# Side-chain preferences of a minibinder against a YhcH/YjgK/YiaL family protein

The target is a YhcH/YjgK/YiaL family protein from a Planctomycetota bacterium, and the sequence used may represent one domain of it. Its binding site spans strands, a short helical segment and neighbouring loops, mixing nonpolar surface with charged side chains.

Target sequence: MILSTLADAHRSAGLHPLFPTVFAWLAAPPALPDGRHALAGDQLAVIVESGVTLPRSAKRLESHRRFIDIQVAVAGGEVMDWAPLAGLAEHTPYHAERDVGFWHDPSNLASVQVRPGWFTIFWPEDAHRPGLHLGSDPAAYRKLVFKIAI

Starting minibinder, 74 residues: SELAEDLKKGMKEIRQIPNKEEKLKRFGELLDKLAKKYPDEVPEIVNDGSDKPKDAAEIFELMVEFYQEIQESR

Backbone model:
């Protein structure tokens, strides 16, 4: 997994053939409504999400098999939990149509805060739980979730 | 669904609280309580960002609308 800022995005651009396209798009993002938008056929999409943070008890660690996530904070903030996928106990089997599986929490996991202008990158080996409260109170956020084909 | 009914009931109770900061605190507590009461439903509803089933999308939107209602309260 990667946590970085848009100012340093060039350091991540070489990790996938479509990452330069994602970061170029972010330099001049068009105004888009909430929802999923194809950017390059079935290989690249962006999801525009305006939501409210949730307690950790309301979410499970999730993983994806077909796509890489680049999650970019636009407004508000969130906490994301992370753990390596290897060795996690399966909670919900992988669902091919949704490209998602869910996992029980391990004894140890990492947590990071993500602020506007920061981004995370999650590969299929990165189990993650985004959209959590910074404290105990719900807060609004807006973010971009890029789905990049493996 | 029982989850949607419990969520709406909790929201109705929270509306009676005059203090905005206390409303937000109680909303967070409501979400935590419902996640524990419905451990197989709430995580499925809220973890699927872009491709939410229609019922899950409706519950997610209720949460967003209620947050906005709290922020606009007097």
């Amino acid at each position: 997994m990667i946590l970085s800022t848009l100012a340093d995005a060039h350091r991540s651009a070489g990790l996938h053939p479509l990452f330069p396209t994602v970061f170029a798009w972010l330099a001049a993002p068009p105004a888009l409504p909430d929802g999923r938008h194809a950017l390059a056929g079935d290989q690249l999409a962006v999801i525009v999400e305006s939501g409210v943070t949730l307690p950790r008890s309301a979410k499970r660690l999730e993983s994806h098999r077909r796509f890489i996530d680049i999650q970019v904070a636009v407004a508000g903030g969130e906490v994301m939990d992370w753990a390596p996928l290897a060795g996690l106990a399966e909670h919900t089997p992988y669902h091919a149509e949704r490209d998602v599986g869910f996992w029980h929490d391990p004894s140890n996991l990492a947590s990071v805060q993500v602020r506007p202008g920061w981004f995370t990158i999650f590969w299929p080996e990165d189990a993650h739980r985004p959209g959590l409260h910074l404290g105990s109170d719900p807060a609004a956020y807006r973010k971009l979730v890029f789905k990049i084909a493996i | 669904s029982e989850l949607a009914e419990d969520l709406k009931k909790g929201m109705k109770e929270i509306r009676q609280i005059p203090n905005k900061e206390e409303k937000l605190k109680r909303f967070g507590e409501l979400l935590d309580k419902l996640a524990k009461k419905y451990p197989d439903e709430v995580p499925e509803i809220v973890n699927d960002g872009s491709d939410k089933p229609k019922d899950a999308a409706e519950i997610f939107e209720l949460m967003v609308e209620f947050y906005q209602e709290i922020q606009e309260s007097r």

Every structure and binding outcome described here is predicted, and none is measured.

In the starting model, binder helix 2 lies across target L54, P55, S57 and A58 and extends to target D137 and P138. Helix 3 and the following loop face target A58, K59, R60, R98 and F102, while helix 4 covers target G51, V52 and P138 to A140.

Each candidate carries one substitution and is compared with the incumbent, the best design so far. Target residues are labelled as such, and all others belong to the binder.

## Helices 2 and 3 against the target's loops

With L24N, in helix 2, computed binding goes up. The leucine rests against target D137, whereas the asparagine forms a hydrogen bond to the backbone of target P138. A small amide plausibly suits this polar loop better than a hydrocarbon placed next to an aspartate. Elsewhere, P53 gains contact with target R98, and M63 with target L54. The candidate becomes the incumbent.

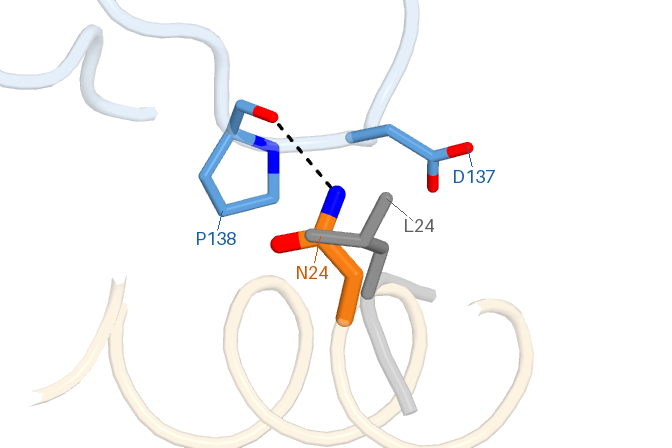
L24N beside target D137 and P138, with the old side chain in gray, the new one in orange and target residues in blue. Dashes in these pictures mark polar contacts in a single prediction; the discussion ignores those that don't recur across predictions.

F27I, a turn further along helix 2, sends computed binding sharply down. The phenylalanine lies against target P138, but the isoleucine variant cannot be placed reliably on the target, so its contacts are unknown. Aromatic rings pair well with proline, and a shorter, branched side chain may be unable to supply that surface. F27 stays.

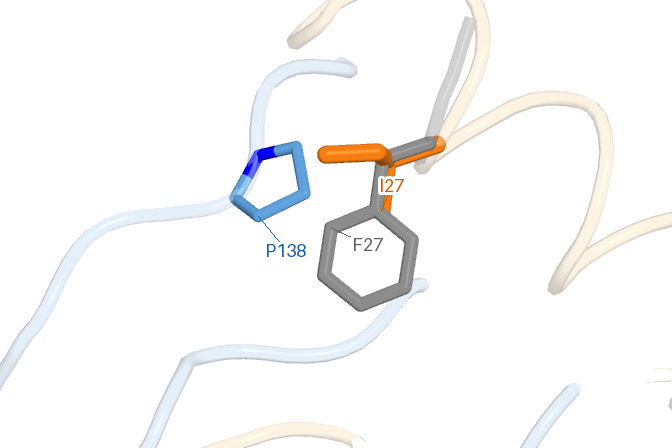
F27I near target P138, with the variant laid onto the earlier design's pose.

P43E, in helix 3, leaves computed binding about level. The proline touches target R60, and the glutamate keeps that contact, adds a salt bridge to it and reaches target F102. However, the backbone hydrogen bond from P39 to target R60 disappears, and packing is rearranged around target V52, K59 and R98. The gains and losses may cancel, and the substitution is not kept.

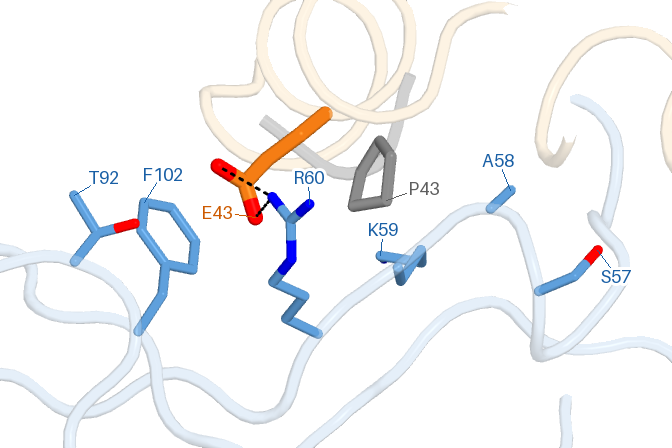
P43E with nearby target residues, including R60, T92 and F102.

## The middle of helix 2

For G28I, computed binding goes far down. The glycine only grazes target S136 and P138, while the isoleucine presses against target P55 and P138. Although Contacts form elsewhere with target K59 and F102, the neighbours suffer: N24 loses its hydrogen bond, F27 leaves target P138, and L31 leaves target P55. The added bulk probably wedges the helix away from a surface that glycine lets it approach. The incumbent is retained.

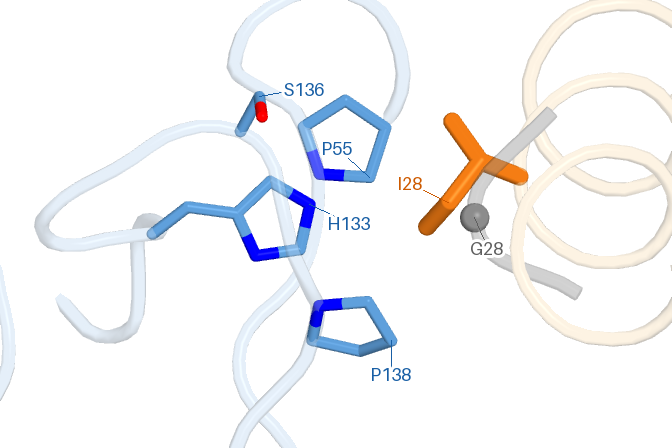
G28I among target P55, H133, S136 and P138.

L31M takes computed binding down. Leucine contacts target P55, and the longer methionine reaches target L54 as well. The binder loop gains contacts with target K59 and P130, but D32 separates from target P55, A35 separates from target S57, and the salt bridge between D40 and target R60 breaks. The extra reach seems to unsettle the surrounding interface, and the candidate is set aside.

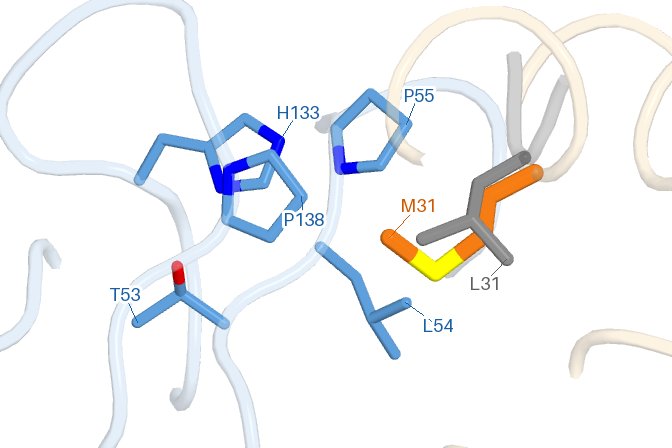
L31M with target T53, L54, P55, H133 and P138.

When the same position receives L31Y, computed binding drops steeply. In place of a complex with leucine against target P55, the prediction offers no dependable arrangement. A rigid ring with a polar hydroxyl may be hard to accommodate here, though there are no contacts to confirm this. Leucine remains.

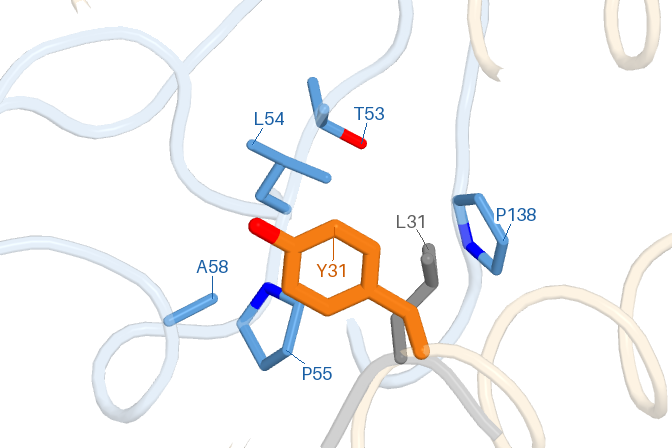
L31Y with target T53, L54, P55, A58 and P138.

## Helix 3 beside target R60

V42R brings computed binding down by a large margin. Valine makes a compact nonpolar contact with target A58. Arginine still touches that residue and hydrogen bonds to the backbone of target S57 and K59, but it also lies against target R60, bringing positive charges together. The binder shifts, gaining contacts with target S50 and P138 and losing the salt bridge from K52 to target E49. Repulsion and bulk probably outweigh the new bonds, and V42 is kept.

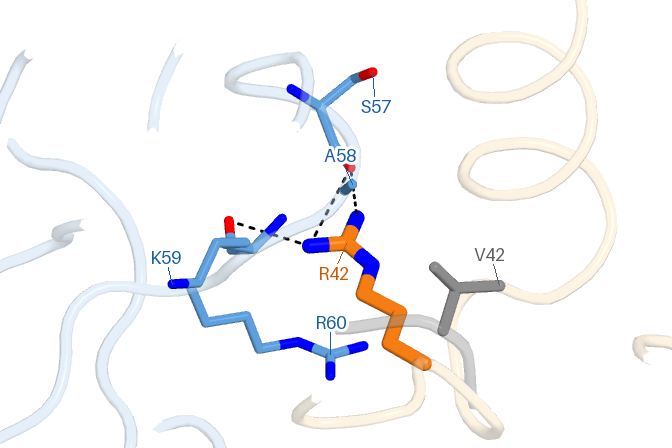
V42R beside target S57, A58, K59 and R60.

At the adjacent position, P43Q moves computed binding up. Glutamine preserves the proline's contact with target R60, hydrogen bonds to target R60 and T92, and leans on target F102. V46 also gains packing and a backbone hydrogen bond with target K59, while A35, P39 and P53 lose contacts with target S57, R60 and R98, respectively.

Glutamate reaches target F102 too without a net benefit, so length alone is an unlikely explanation. The difference may lie in the amide, which can both donate and accept hydrogen bonds, and in its link to target T92. P43Q joins L24N in the incumbent.

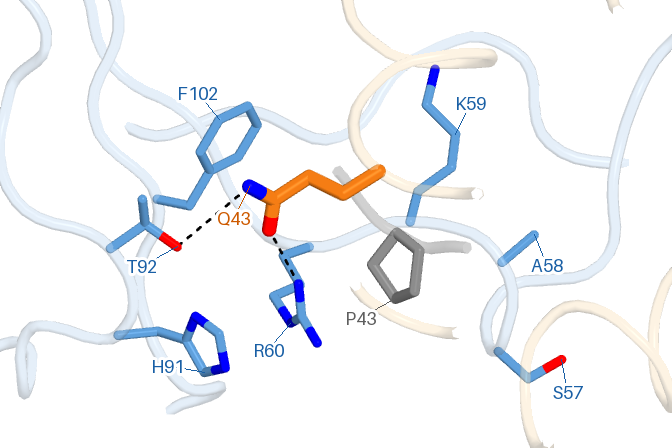
P43Q with nearby target residues, including K59, R60, T92 and F102.

## Either side of the junction between helices 2 and 3

Computed binding goes down with L31F, in helix 2. In this incumbent the leucine only skims target L54, P55 and P138, whereas phenylalanine settles against target L54 and A58. Y67 gains a hydrogen bond to the backbone of target A140, but D32 loses contact with target P55, as it does with methionine. Taken together, the substitutions at position 31 suggest that leucine's shape matters more than additional contact. The candidate is dropped.

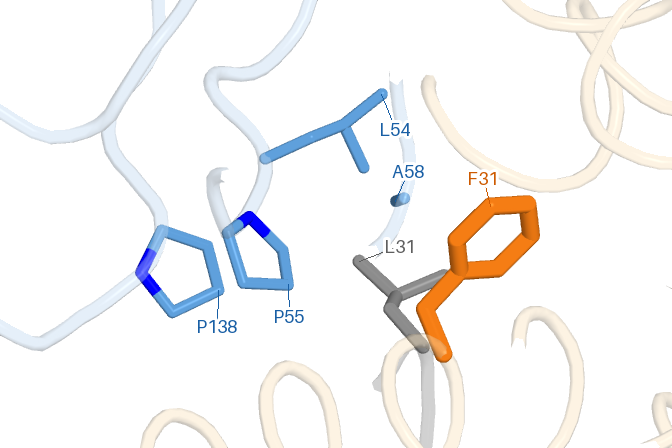
L31F with target L54, P55, A58 and P138.

E44K reverses a charge in helix 3, and computed binding hardly moves. The glutamate forms a salt bridge with target R98, while the lysine finds no lasting partner. A35 regains target S57, and N47 loses target F102. The bridge appears to contribute little, as is common when water competes for surface charges. The incumbent keeps E44.

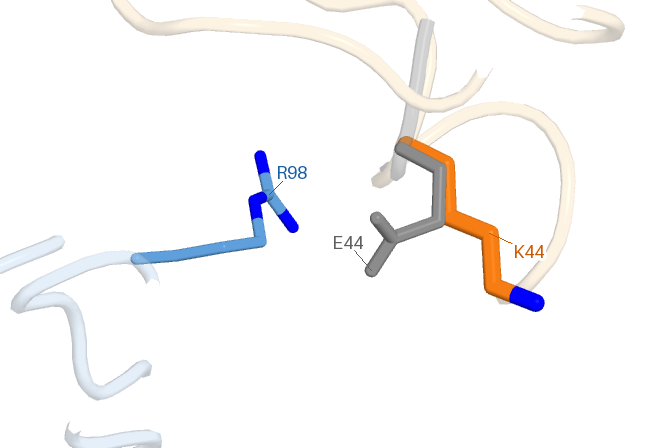
E44K near target R98.

After A35Y, in helix 2, computed binding falls a long way. Both alanine and tyrosine contact target A58, but with the ring present V42 no longer does. The N24 hydrogen bond to target P138 and the D40 salt bridge to target R60 also vanish, although V64 gains target V52. The tyrosine probably takes up room needed for helices 2 and 3 to seat closely, and it is not adopted.

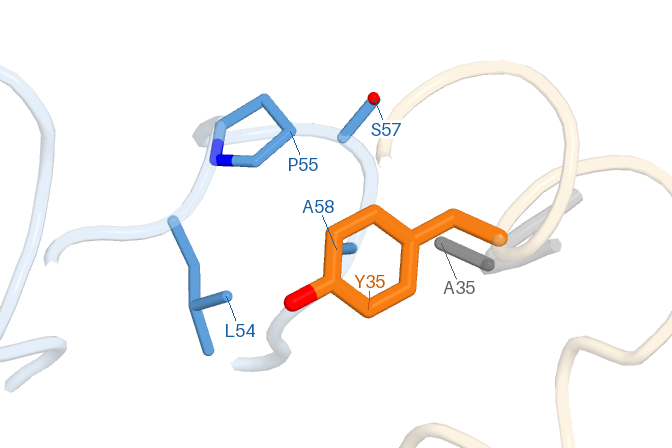
A35Y with target L54, P55, S57 and A58.

Q43G, in helix 3, lowers computed binding. The glutamine's hydrogen bonds to target R60 and T92 and its packing on target R60 and F102 give way to a main-chain hydrogen bond with the backbone of target R60. Nearby, P39 bonds to target R60 again, E44 exchanges target R98 for target T92, and V46 loses its contact with target L54 and its bond to target K59. The result supports a role for the glutamine side chain, though glycine may also loosen the helix. Q43 stays.

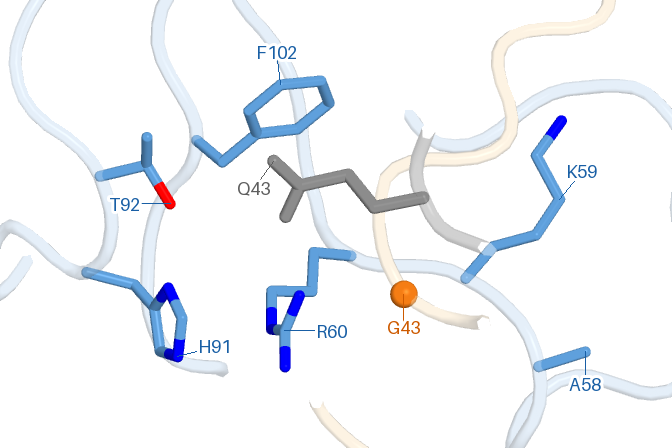
Q43G with nearby target residues, including R60, T92 and F102.

## Helix 4

With F60D, computed binding is essentially unchanged. The phenylalanine covers target E49 and G51, whereas the aspartate makes no persistent contact. A35 gains target S57, and V46 loses its backbone hydrogen bond to target K59. This ring appears dispensable, a reminder that a visible contact need not be an important one. The substitution is not carried forward.

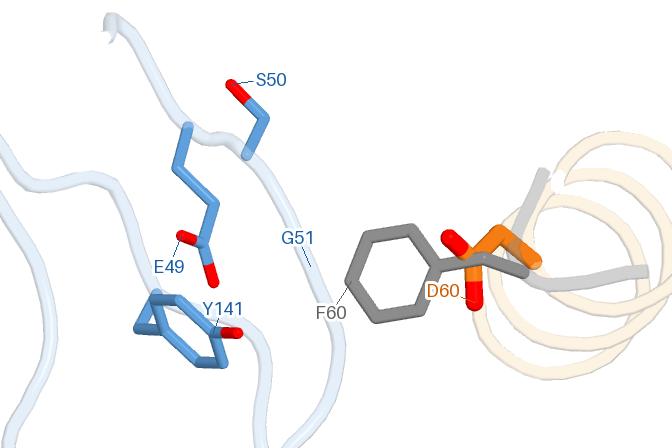
F60D with target E49, S50, G51 and Y141.

K54E holds computed binding about where it is. Neither lysine nor glutamate engages the target consistently, and no contacts change elsewhere. Charge at this position seems to matter little to the interface, and the incumbent stands.

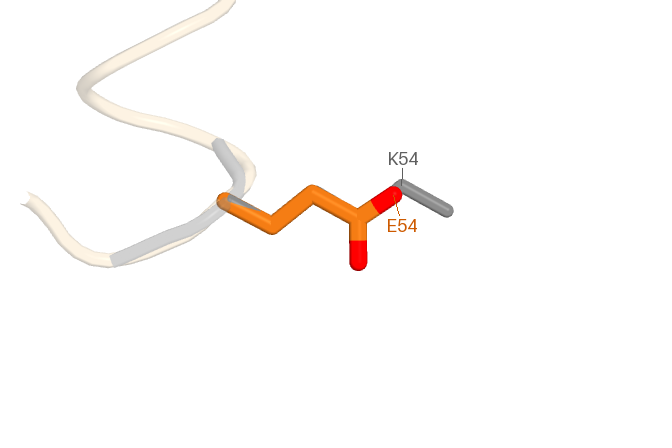
K54E, with no target residue close enough to be drawn.

## Helix 2 and the loop after helix 3

A35V, in helix 2, drives computed binding far down. Alanine contacts target A58, and valine adds target S57, but D32 loses both its hydrogen bond to target S57 and its packing against target P55. Since valine and tyrosine are each costly here, the likely explanation is a space with room for little more than a methyl group. Valine's weaker preference for helices may add to the penalty. A35 is retained.

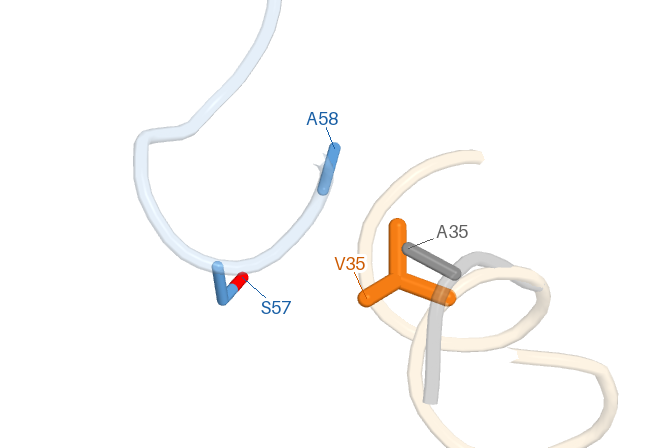
A35V beside target S57 and A58.

With V46S, in the loop, computed binding goes up. Valine lies against target L54 and K59 and makes a backbone hydrogen bond to the latter. Serine trades these interactions for a hydrogen bond to target E62. In addition, D51 gains a backbone hydrogen bond to target R98 and A35 contacts target S57, while N47 leaves target F102. A small hydroxyl group suits a carboxylate partner and may let the loop settle differently on this polar surface. The candidate becomes the incumbent.

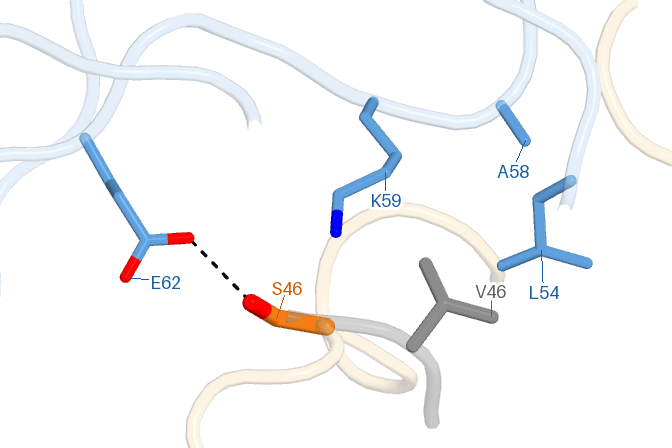
V46S with target L54, A58, K59 and E62.

## The interface as a whole

The best design combines L24N, P43Q and V46S, and its computed binding is far above that of the starting design.

Final sequence: SELAEDLKKGMKEIRQIPNKEEKNKRFGELLDKLAKKYPDEVQEISNDGSDKPKDAAEIFELMVEFYQEIQESR

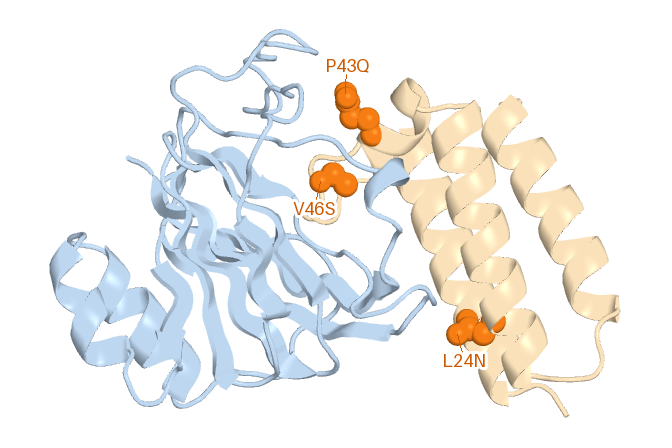
The final complex, with the target in pale blue, the binder in pale orange and the side chains that differ from the start as orange spheres.

In the final model, the binder loop makes an extensive polar network. N47 hydrogen bonds to target K59, Y141 and K143. D48 hydrogen bonds to target H64 and Q71 and pairs with target K147, although it also sits near the like charges of target E62 and D69. D51 and K52 form salt bridges with target R36 and E49, respectively. No candidate alters these binder residues, so their individual importance is untested.

For this target, the predictions favor neutral hydrogen-bonding side chains facing its loops: asparagine at 24 for the backbone of target P138, glutamine at 43 for target R60 and T92, and serine at 46 for target E62. They also favor a closely fitted helix 2, with phenylalanine at 27 against target P138, leucine at 31 by target P55, and very small residues at 28 and 35. A compact nonpolar residue at 42 appears to suit target A58, while positions 44, 54 and 60 tolerate the substitutions tried.

The predictions argue against adding bulk at 28 or 35, placing longer or aromatic side chains at 31, removing the ring at 27 or the side chain at 43, and putting a large positive residue at 42 beside target R60.